The target is a type II toxin-antitoxin system RelE/ParE family toxin from an unclassified Ottowia.

Target sequence: MNSYRVSLAPEAQDDLERLFDFALDAGDEAFAHRVIDTLETAFQLLRTLPYSCRKAANGALGPLWRELVIPVGSTGYVALFRIVPPEHVQILALRHQRESDYR

Starting minibinder sequence: SVDETIKALEEQGAKLLIRYDSEEGNILLFLQGDQAIILEFKDGELQGLGLYKVKTEEDLEKIKEKVEKRFEEITQ

In silico complex, binder last:
Amino acid sequence: MNSYRVSLAPEAQDDLERLFDFALDAGDEAFAHRVIDTLETAFQLLRTLPYSCRKAANGALGPLWRELVIPVGSTGYVALFRIVPPEHVQILALRHQRESDYR
Amino acid sequence: SVDETIKALEEQGAKLLIRYDSEEGNILLFLQGDQAIILEFKDGELQGLGLYKVKTEEDLEKIKEKVEKRFEEITQ
């Protein structure tokens, strides 16, 4: 079974902190922790299925740039990542979901 | 692809509980330990990934209802 190493680029680490702070302000501590836990669990699944995810920018960046929508409660998040063969996934950005992301 | 994703998750020990297929997309529900995993596809590509804890059979039944409702939404 192929397994990828998943890492967050510095910008994605900053995004994660920003999203946690936003979730804390918009909800409560329990919600903010659920957001982080859900995102981290989703990142673990990218160890085995990164090529299954839809291509970023409708394929305009080529086949190695992917994104994944991750719902949490009534909101959601999008992870932009790059597959770096043979065994690495680099998460490049995290953001809130927009209506157009989930079509 | 949907089939490749199923194979990958089953190789990791996840159990496929529900698979709904249509021209508008596909929805899968897996159970791995106490974690329910909902996968939604369009055109063979994974769009989104929902994660829910399952502590009781009632939890699992509510998740199955969520999957059914979502499938109805994407086919309408």
């Amino acid at each position: 079974m192929n397994s990828y190493r998943v890492s967050l680029a510095p910008e994605a680490q900053d995004d994660l902190e920003r999203l946690f702070d936003f979730a804390l302000d918009a909800g409560d501590e329990a919600f903010a922790h659920r957001v982080i836990d859900t995102l981290e669990t989703a990142f673990q699944l990218l160890r085995t299925l990164p090529y299954s995810c839809r291509k970023a920018a409708n394929g305009a960046l080529g086949p190695l740039w992917r994104e994944l929508v991750i719902p949490v409660g009534s909101t959601g998040y999008v992870a932009l990542f790059r597959i770096v063969p043979p065994e690495h996934v680099q998460i490049l950005a995290l953001r809130h979901q927009r209506e157009s992301d989930y079509r | 692809s949907v089939d490749e994703t199923i194979k990958a998750l089953e190789e990791q020990g996840a159990k496929l509980l529900i698979r709904y297929d249509s021209e508008e997309g596909n929805i899968l529900l897996f159970l791995q330990g106490d974690q329910a995993i909902i996968l939604e596809f369009k055109d063979g590509e994974l769009q989104g990934l929902g994660l829910y804890k399952v502590k009781t059979e009632e939890d699992l039944e509510k998740i199955k209802e969520k999957v059914e409702k979502r499938f109805e939404e994407i086919t309408q």

The structures and effects described here come from prediction, with no binding measured.

The first variant carries A8E, G48V and I74L, and the predicted outcome for engagement of the target is a loss. On the binder's fourth strand, Gly48 only grazes the target, whereas Val48 rests against target Pro71. Binder Gln35 also gains contact with target Thr41, while the new Glu8 and Leu74 make little or none. However, binder Thr5 loses its hydrogen bond to target Ser52, binder Glu45 its salt bridge to target Lys55, and binder Leu46 its packing with target Cys53. These losses may outweigh the gains, so the starting design remains the current lead.

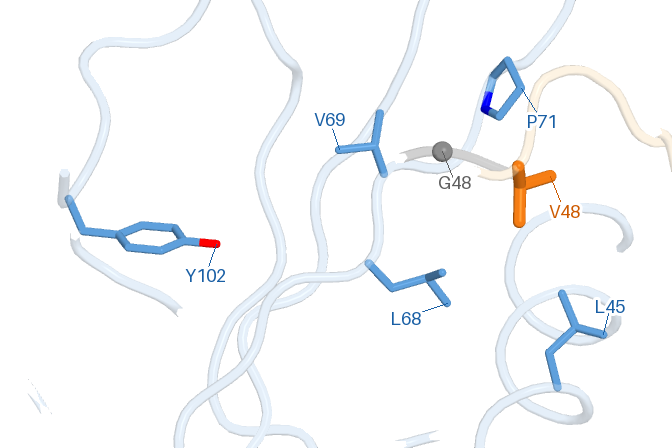
G48V near target Leu45, Leu68, Val69, Pro71 and Tyr102, with the old side chain in gray, the new one in orange and target residues in blue. Throughout, dashed lines are the polar contacts of just the one model drawn; the description keeps to bonds found in a majority of the models.

Here is what L9K, K42Q and R70H do in the model: they sharply lower affinity, leaving no reliable binding pose. In the current lead, Leu9 on the first helix lies against target Leu49, Arg70 on the second helix meets target Tyr102, and Lys42 just brushes target Arg103. Lysine at position 9 would bring a charge to a nonpolar contact, a plausible cost, though the three mutations cannot be separated.

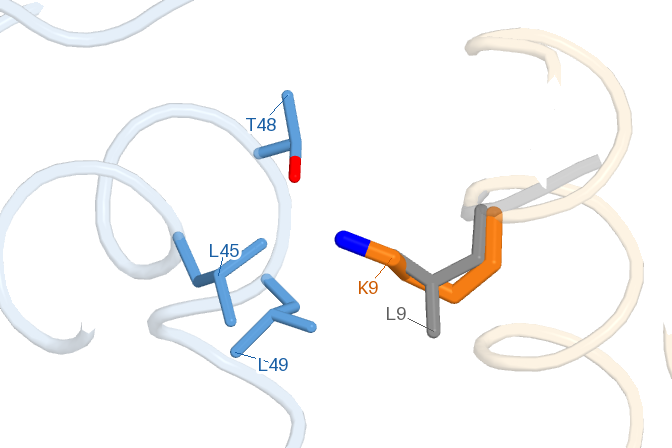
L9K overlaid on the earlier design's pose, beside target Leu45, Thr48 and Leu49.

Carrying T5F, L46Q and L49Y, the binder is predicted to bind far worse than the current lead, and its position on the target becomes uncertain. Phenylalanine cannot replace the hydrogen bond from binder Thr5 to target Ser52. On the fourth strand, binder Leu46 nestles against target Ser52, Cys53 and Leu68, and binder Leu49 against target Ala42, Leu45 and Leu68. Polar glutamine and bulky tyrosine may both be poor fits for these largely nonpolar sites.

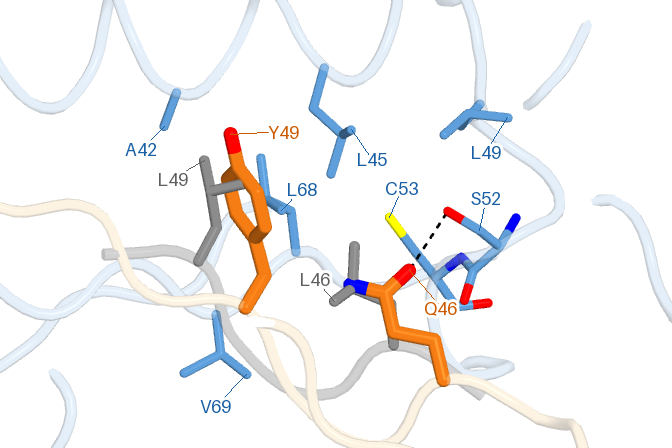
L49Y and L46Q among target Ala42, Leu45, Leu49, Ser52, Cys53, Leu68 and Val69.

If E45D, L46A and L49R were made, binding would probably be severely compromised; no dependable complex emerges. Aspartate shortens the binder side chain that reaches target Lys55, and alanine removes most of the one that meets target Cys53 and Leu68. Arginine puts a charge where binder Leu49 sits among hydrophobic side chains. Any of these could undermine the fourth strand's hold.

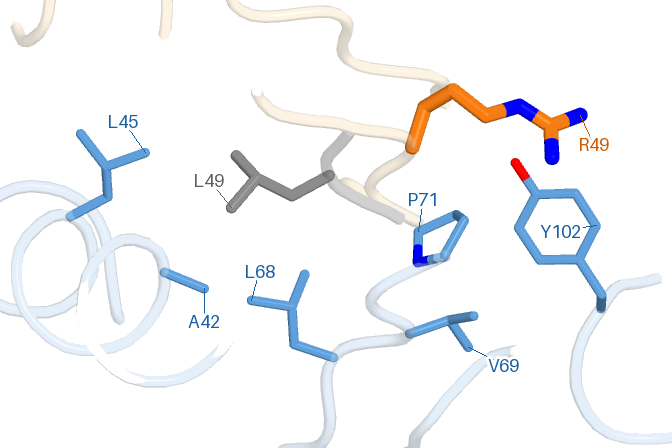
L49R superposed on the earlier design's pose, with target Ala42, Leu45, Leu68, Val69, Pro71 and Tyr102.

The I37V, E40I and K42Y variant is predicted to be a much weaker binder than the current lead, with no settled placement. All three mutations lie on the third strand. Valine trims binder Ile37, which touches target Leu45, and isoleucine cannot reproduce the hydrogen bond from binder Glu40 to target Tyr102. Binder Lys42 has hardly any contact to lose, so the other two are easier to suspect, although neither is tested alone.

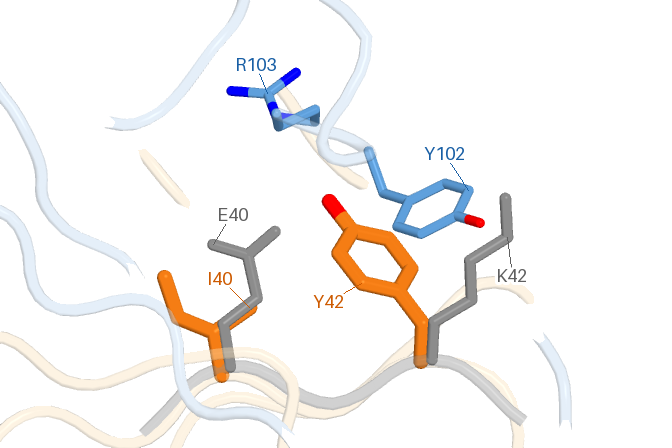
K42Y and E40I beside target Tyr102 and Arg103.

When K42R, L49F and R70D are introduced into the current lead, predicted binding declines steeply and the pose becomes unreliable. Position 42 keeps its charge, while position 70 reverses its charge and gives up the long side chain that meets target Tyr102. Phenylalanine keeps binder position 49 hydrophobic, but its rigid ring may not fit where leucine does, between target Ala42, Leu45 and Leu68.

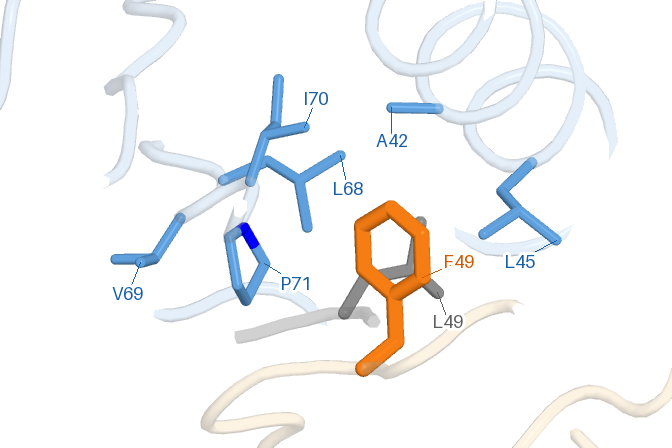
L49F with target Ala42, Leu45, Leu68, Val69, Ile70 and Pro71.

For E45D, L46P and L51F, the computed outcome is a large loss, without a trustworthy pose. The backbone of binder Leu46 hydrogen-bonds to that of target Ser52 and Arg54. Proline has no amide hydrogen to donate and tends to distort strands, so it probably disrupts this pairing. The variant also shortens the binder's acidic partner for target Lys55 and enlarges binder Leu51, which lies against Thr38, Thr41 and Ala42 on a target helix.

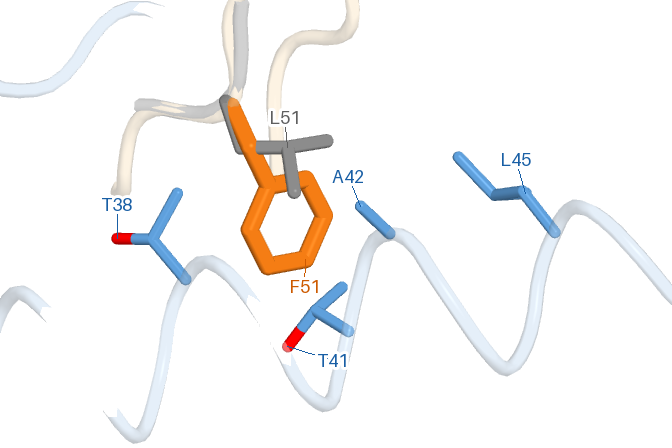
L51F modelled onto the earlier design's pose, next to target Thr38, Thr41, Ala42 and Leu45.

Together, E11V, K42I and L51R greatly lower predicted affinity, and the binder finds no convincing position. Binder Glu11 and Lys42 are peripheral, only skimming target Met1 and Arg103, respectively. Binder Leu51 has the most contact to lose, and a long, charged arginine seems ill suited to its place against the target's small threonine and alanine side chains.

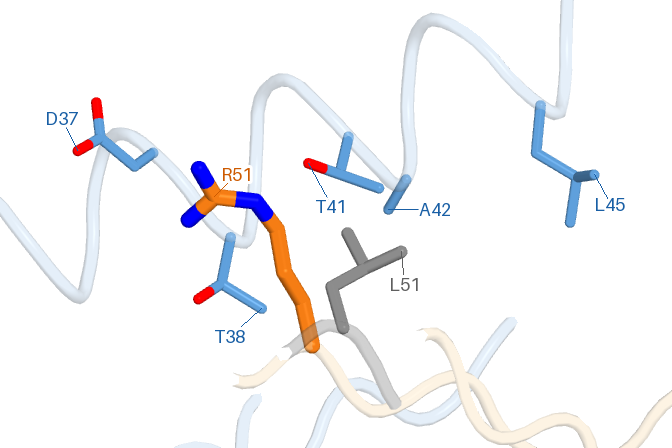
L51R near target Asp37, Thr38, Thr41, Ala42 and Leu45.

With A8E, Y52E and I74L, the binder is expected to bind better than the current lead. Glu8, on the first helix, lightly touches target Thr48 and Leu49, little more than alanine does. Binder positions 52 and 74 have no lasting contact before or after, so the contacts do not explain the gain. The first variant shares A8E and I74L, which suggests that having Y52E in place of G48V matters. All three mutations are carried forward, and this variant becomes the current lead.

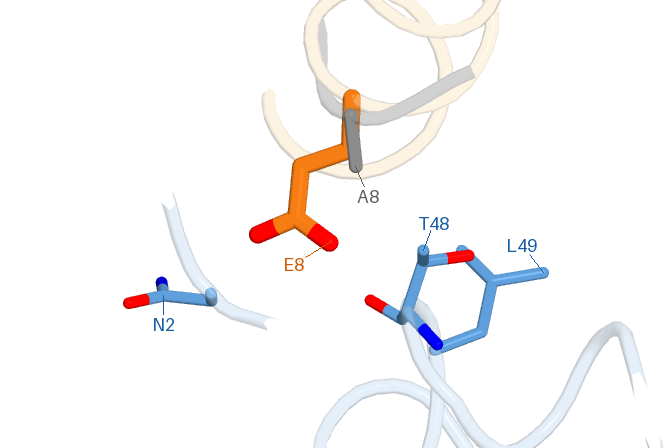
A8E beside target Asn2, Thr48 and Leu49.

If E24K, Q32L and G48V were added, binding would likely be badly impaired. Binder Val48 again reaches target Pro71, and binder Glu8 settles against target Thr48. The new Leu32 on the second strand only grazes target Gln44, and Lys24 sits in a loop without steady contact. Meanwhile, binder Thr5 loses its hydrogen bond to target Ser52, and binder Leu46 loses both its packing with target Cys53 and its backbone bond to target Arg54. Loosening at this end of the interface may account for the decline.

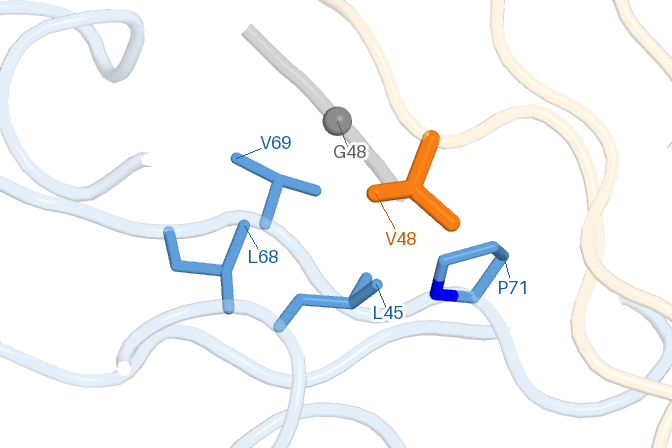
G48V with target Leu45, Leu68, Val69 and Pro71.

The L9Y, Q35R and I37A variant is modelled as far weaker than the current lead and has no well-defined pose. Tyrosine may crowd the contact between binder Leu9 and target Leu49, while alanine strips away most of the side chain that binder Ile37 lays on target Leu45. Arginine replaces binder Gln35, which has only a faint contact with target Thr41. Disturbed hydrophobic packing is a reasonable guess at the cause.

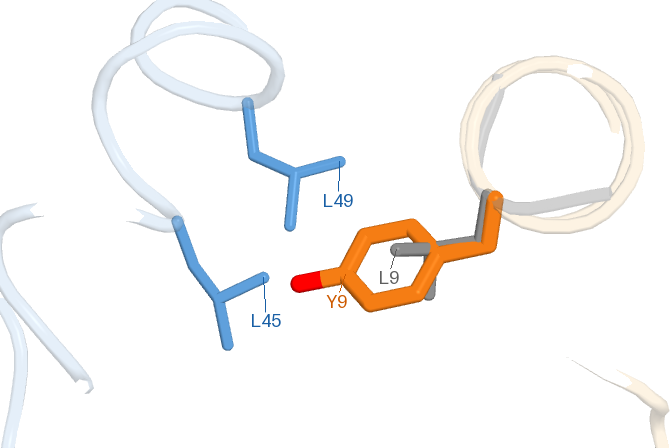
L9Y placed on the earlier design's pose, beside target Leu45 and Leu49.

When E24K, K42E and G48V enter the current lead, predicted binding improves greatly. Binder Val48 now packs against both Val69 and Pro71 of the target, and no other contact is lost. Valine favors strands and offers a nonpolar surface that glycine lacks, yet it also appears in two weaker variants, so its value seems to depend on context. One of those differs from this variant only in having Q32L instead of K42E. Neither Lys24 nor Glu42 contacts the target steadily, leaving that contrast unexplained. This variant becomes the current lead, with all three mutations retained.

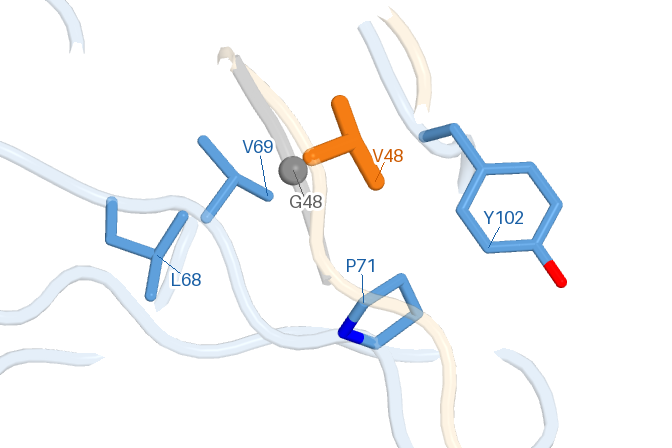
G48V alongside target Leu68, Val69, Pro71 and Tyr102.

The predicted result of D43N, E45L and R70V is a heavy loss, with the binder's placement unresolved. Neither Asp43, in a loop, nor Arg70 keeps a steady target contact in the current lead. Binder Glu45, however, lies along target Arg54 and forms a salt bridge with target Lys55. Leucine cannot pair with that positive charge, which makes it the most evident suspect.

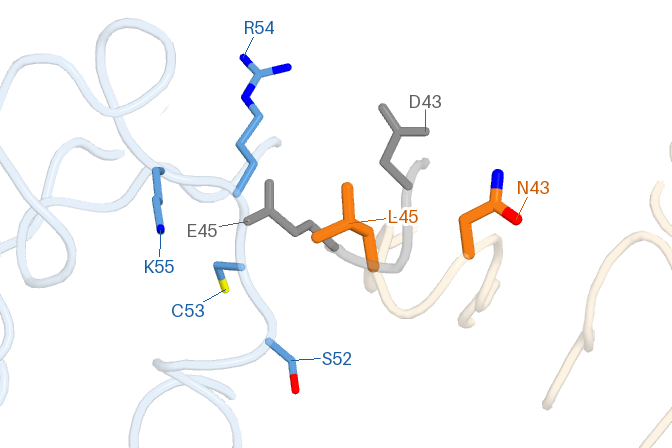
E45L and D43N near target Ser52, Cys53, Arg54 and Lys55.

In the model, Q35N, E42Q and L51M lower affinity, although the complex still forms. Binder Met51 keeps leucine's contacts with target Thr38, Thr41 and Ala42, but nearby binder Leu49 loses its contact with target Ala42. Binder Asn35 no longer brushes target Thr41, and Gln42 remains without a steady partner. The more flexible methionine may subtly alter packing along the target helix, though the other mutations could contribute.

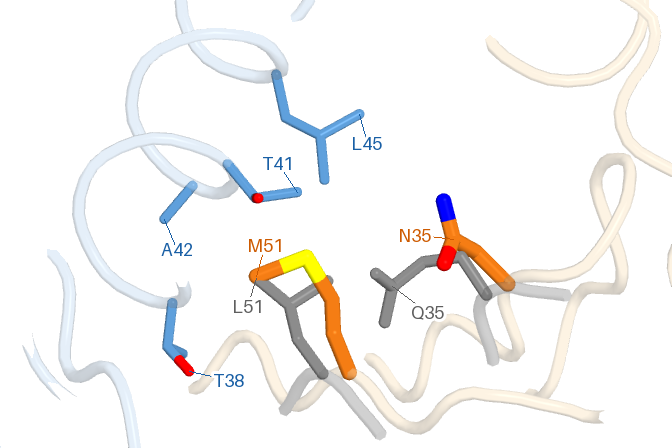
L51M and Q35N with target Thr38, Thr41, Ala42 and Leu45.

Bearing E40A, L49I and L51E, the binder is computed to bind much worse than the current lead and lacks a credible pose. Binder Glu40 has no persistent target contact by this stage. Isoleucine at position 49 branches closer to the backbone than leucine and may fit less well against target Leu45 and Leu68. Glutamate at position 51 would press a charge against the uncharged patch around target Ala42.

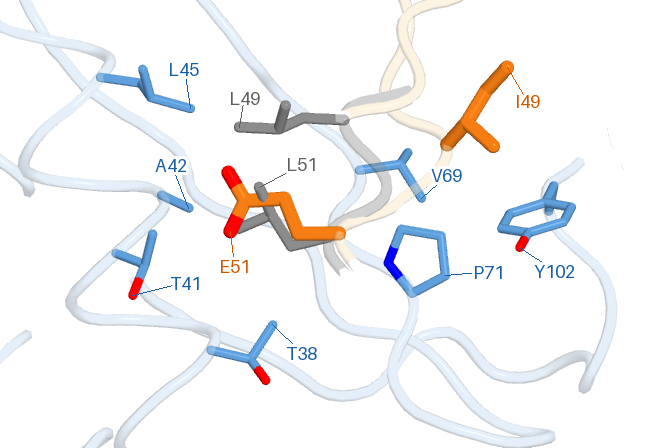
L51E and L49I overlaid on the earlier design's pose, with target Thr38, Thr41, Ala42, Leu45, Val69, Pro71 and Tyr102.

Were E42V, Q47I and R70F made, binding would probably suffer greatly, and the model cannot place the binder with confidence. Of the three original residues, only Gln47 holds the target, lying against target Arg54 and pairing its backbone with target Val69. Isoleucine could in principle keep the backbone pairing, but may suit the arginine less well. Effects of the other two mutations on the binder's own fold are also possible.

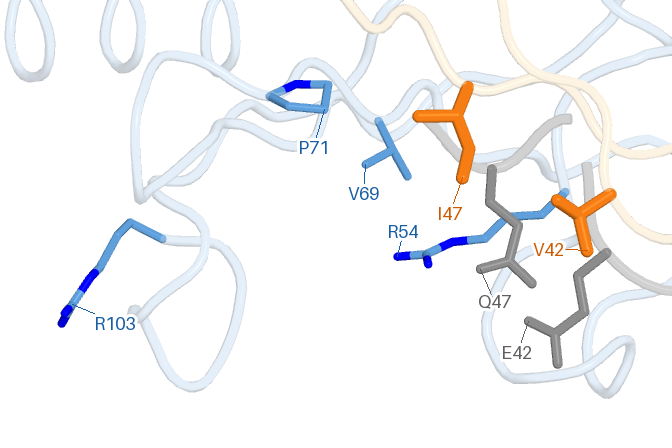
Q47I and E42V near target Arg54, Val69, Pro71 and Arg103.

The L9Q, E42K and R70I variant is expected to be a far weaker binder than the current lead, again with an uncertain pose. Glutamine puts a polar group where binder Leu9 meets target Leu49. E42K restores the starting lysine, and neither it nor R70I replaces a residue in steady contact. As lysine and tyrosine at position 9 also accompany large losses, this site may need leucine's size and nonpolar character.

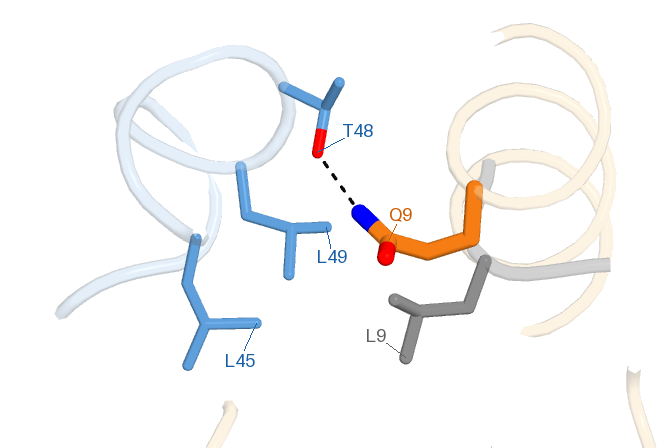
L9Q beside target Leu45, Thr48 and Leu49.

The best design overall combines A8E, E24K, K42E, G48V, Y52E and I74L. It has a confidently modelled interface and is predicted to bind far better than the starting design.

Final sequence: SVDETIKELEEQGAKLLIRYDSEKGNILLFLQGDQAIILEFEDGELQVLGLEKVKTEEDLEKIKEKVEKRFEELTQ

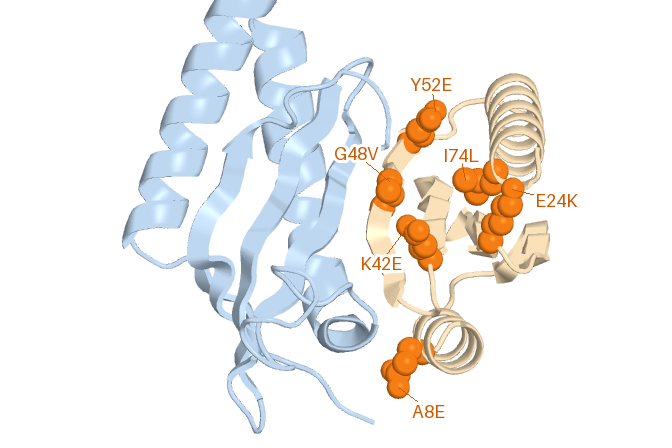
The whole final complex, with the target in pale blue, the binder in pale orange and side chains that differ from the start as orange spheres.

For this target, the predictions favor a binder strand whose backbone pairs with target Ser52 and Arg54 through position 46, and with target Val69 through positions 47 and 49. They favor leucines at binder positions 46, 49 and 51, covering the surface from target Cys53 and Leu68 to Thr38. Binder Glu45 supplies a negative charge for target Lys55, and binder Gln47 lies along target Arg54. Binder Val48 adds packing on target Val69 and Pro71, and accompanies a gain only when the contacts around target Ser52 survive.

Beside that strand, the favored design keeps hydrophobic Leu9 and Ile37 against target Leu49 and Leu45, respectively, Gln12 against target Thr48, and the Thr5 hydroxyl bonded to target Ser52. Steady contact with target Tyr102 appears dispensable. The predictions disfavor polar, charged or aromatic replacements for the interface leucines, proline in the pairing strand, and shortening Ile37 or Glu45. Because every variant combines mutations, these preferences are inferences from groups of changes.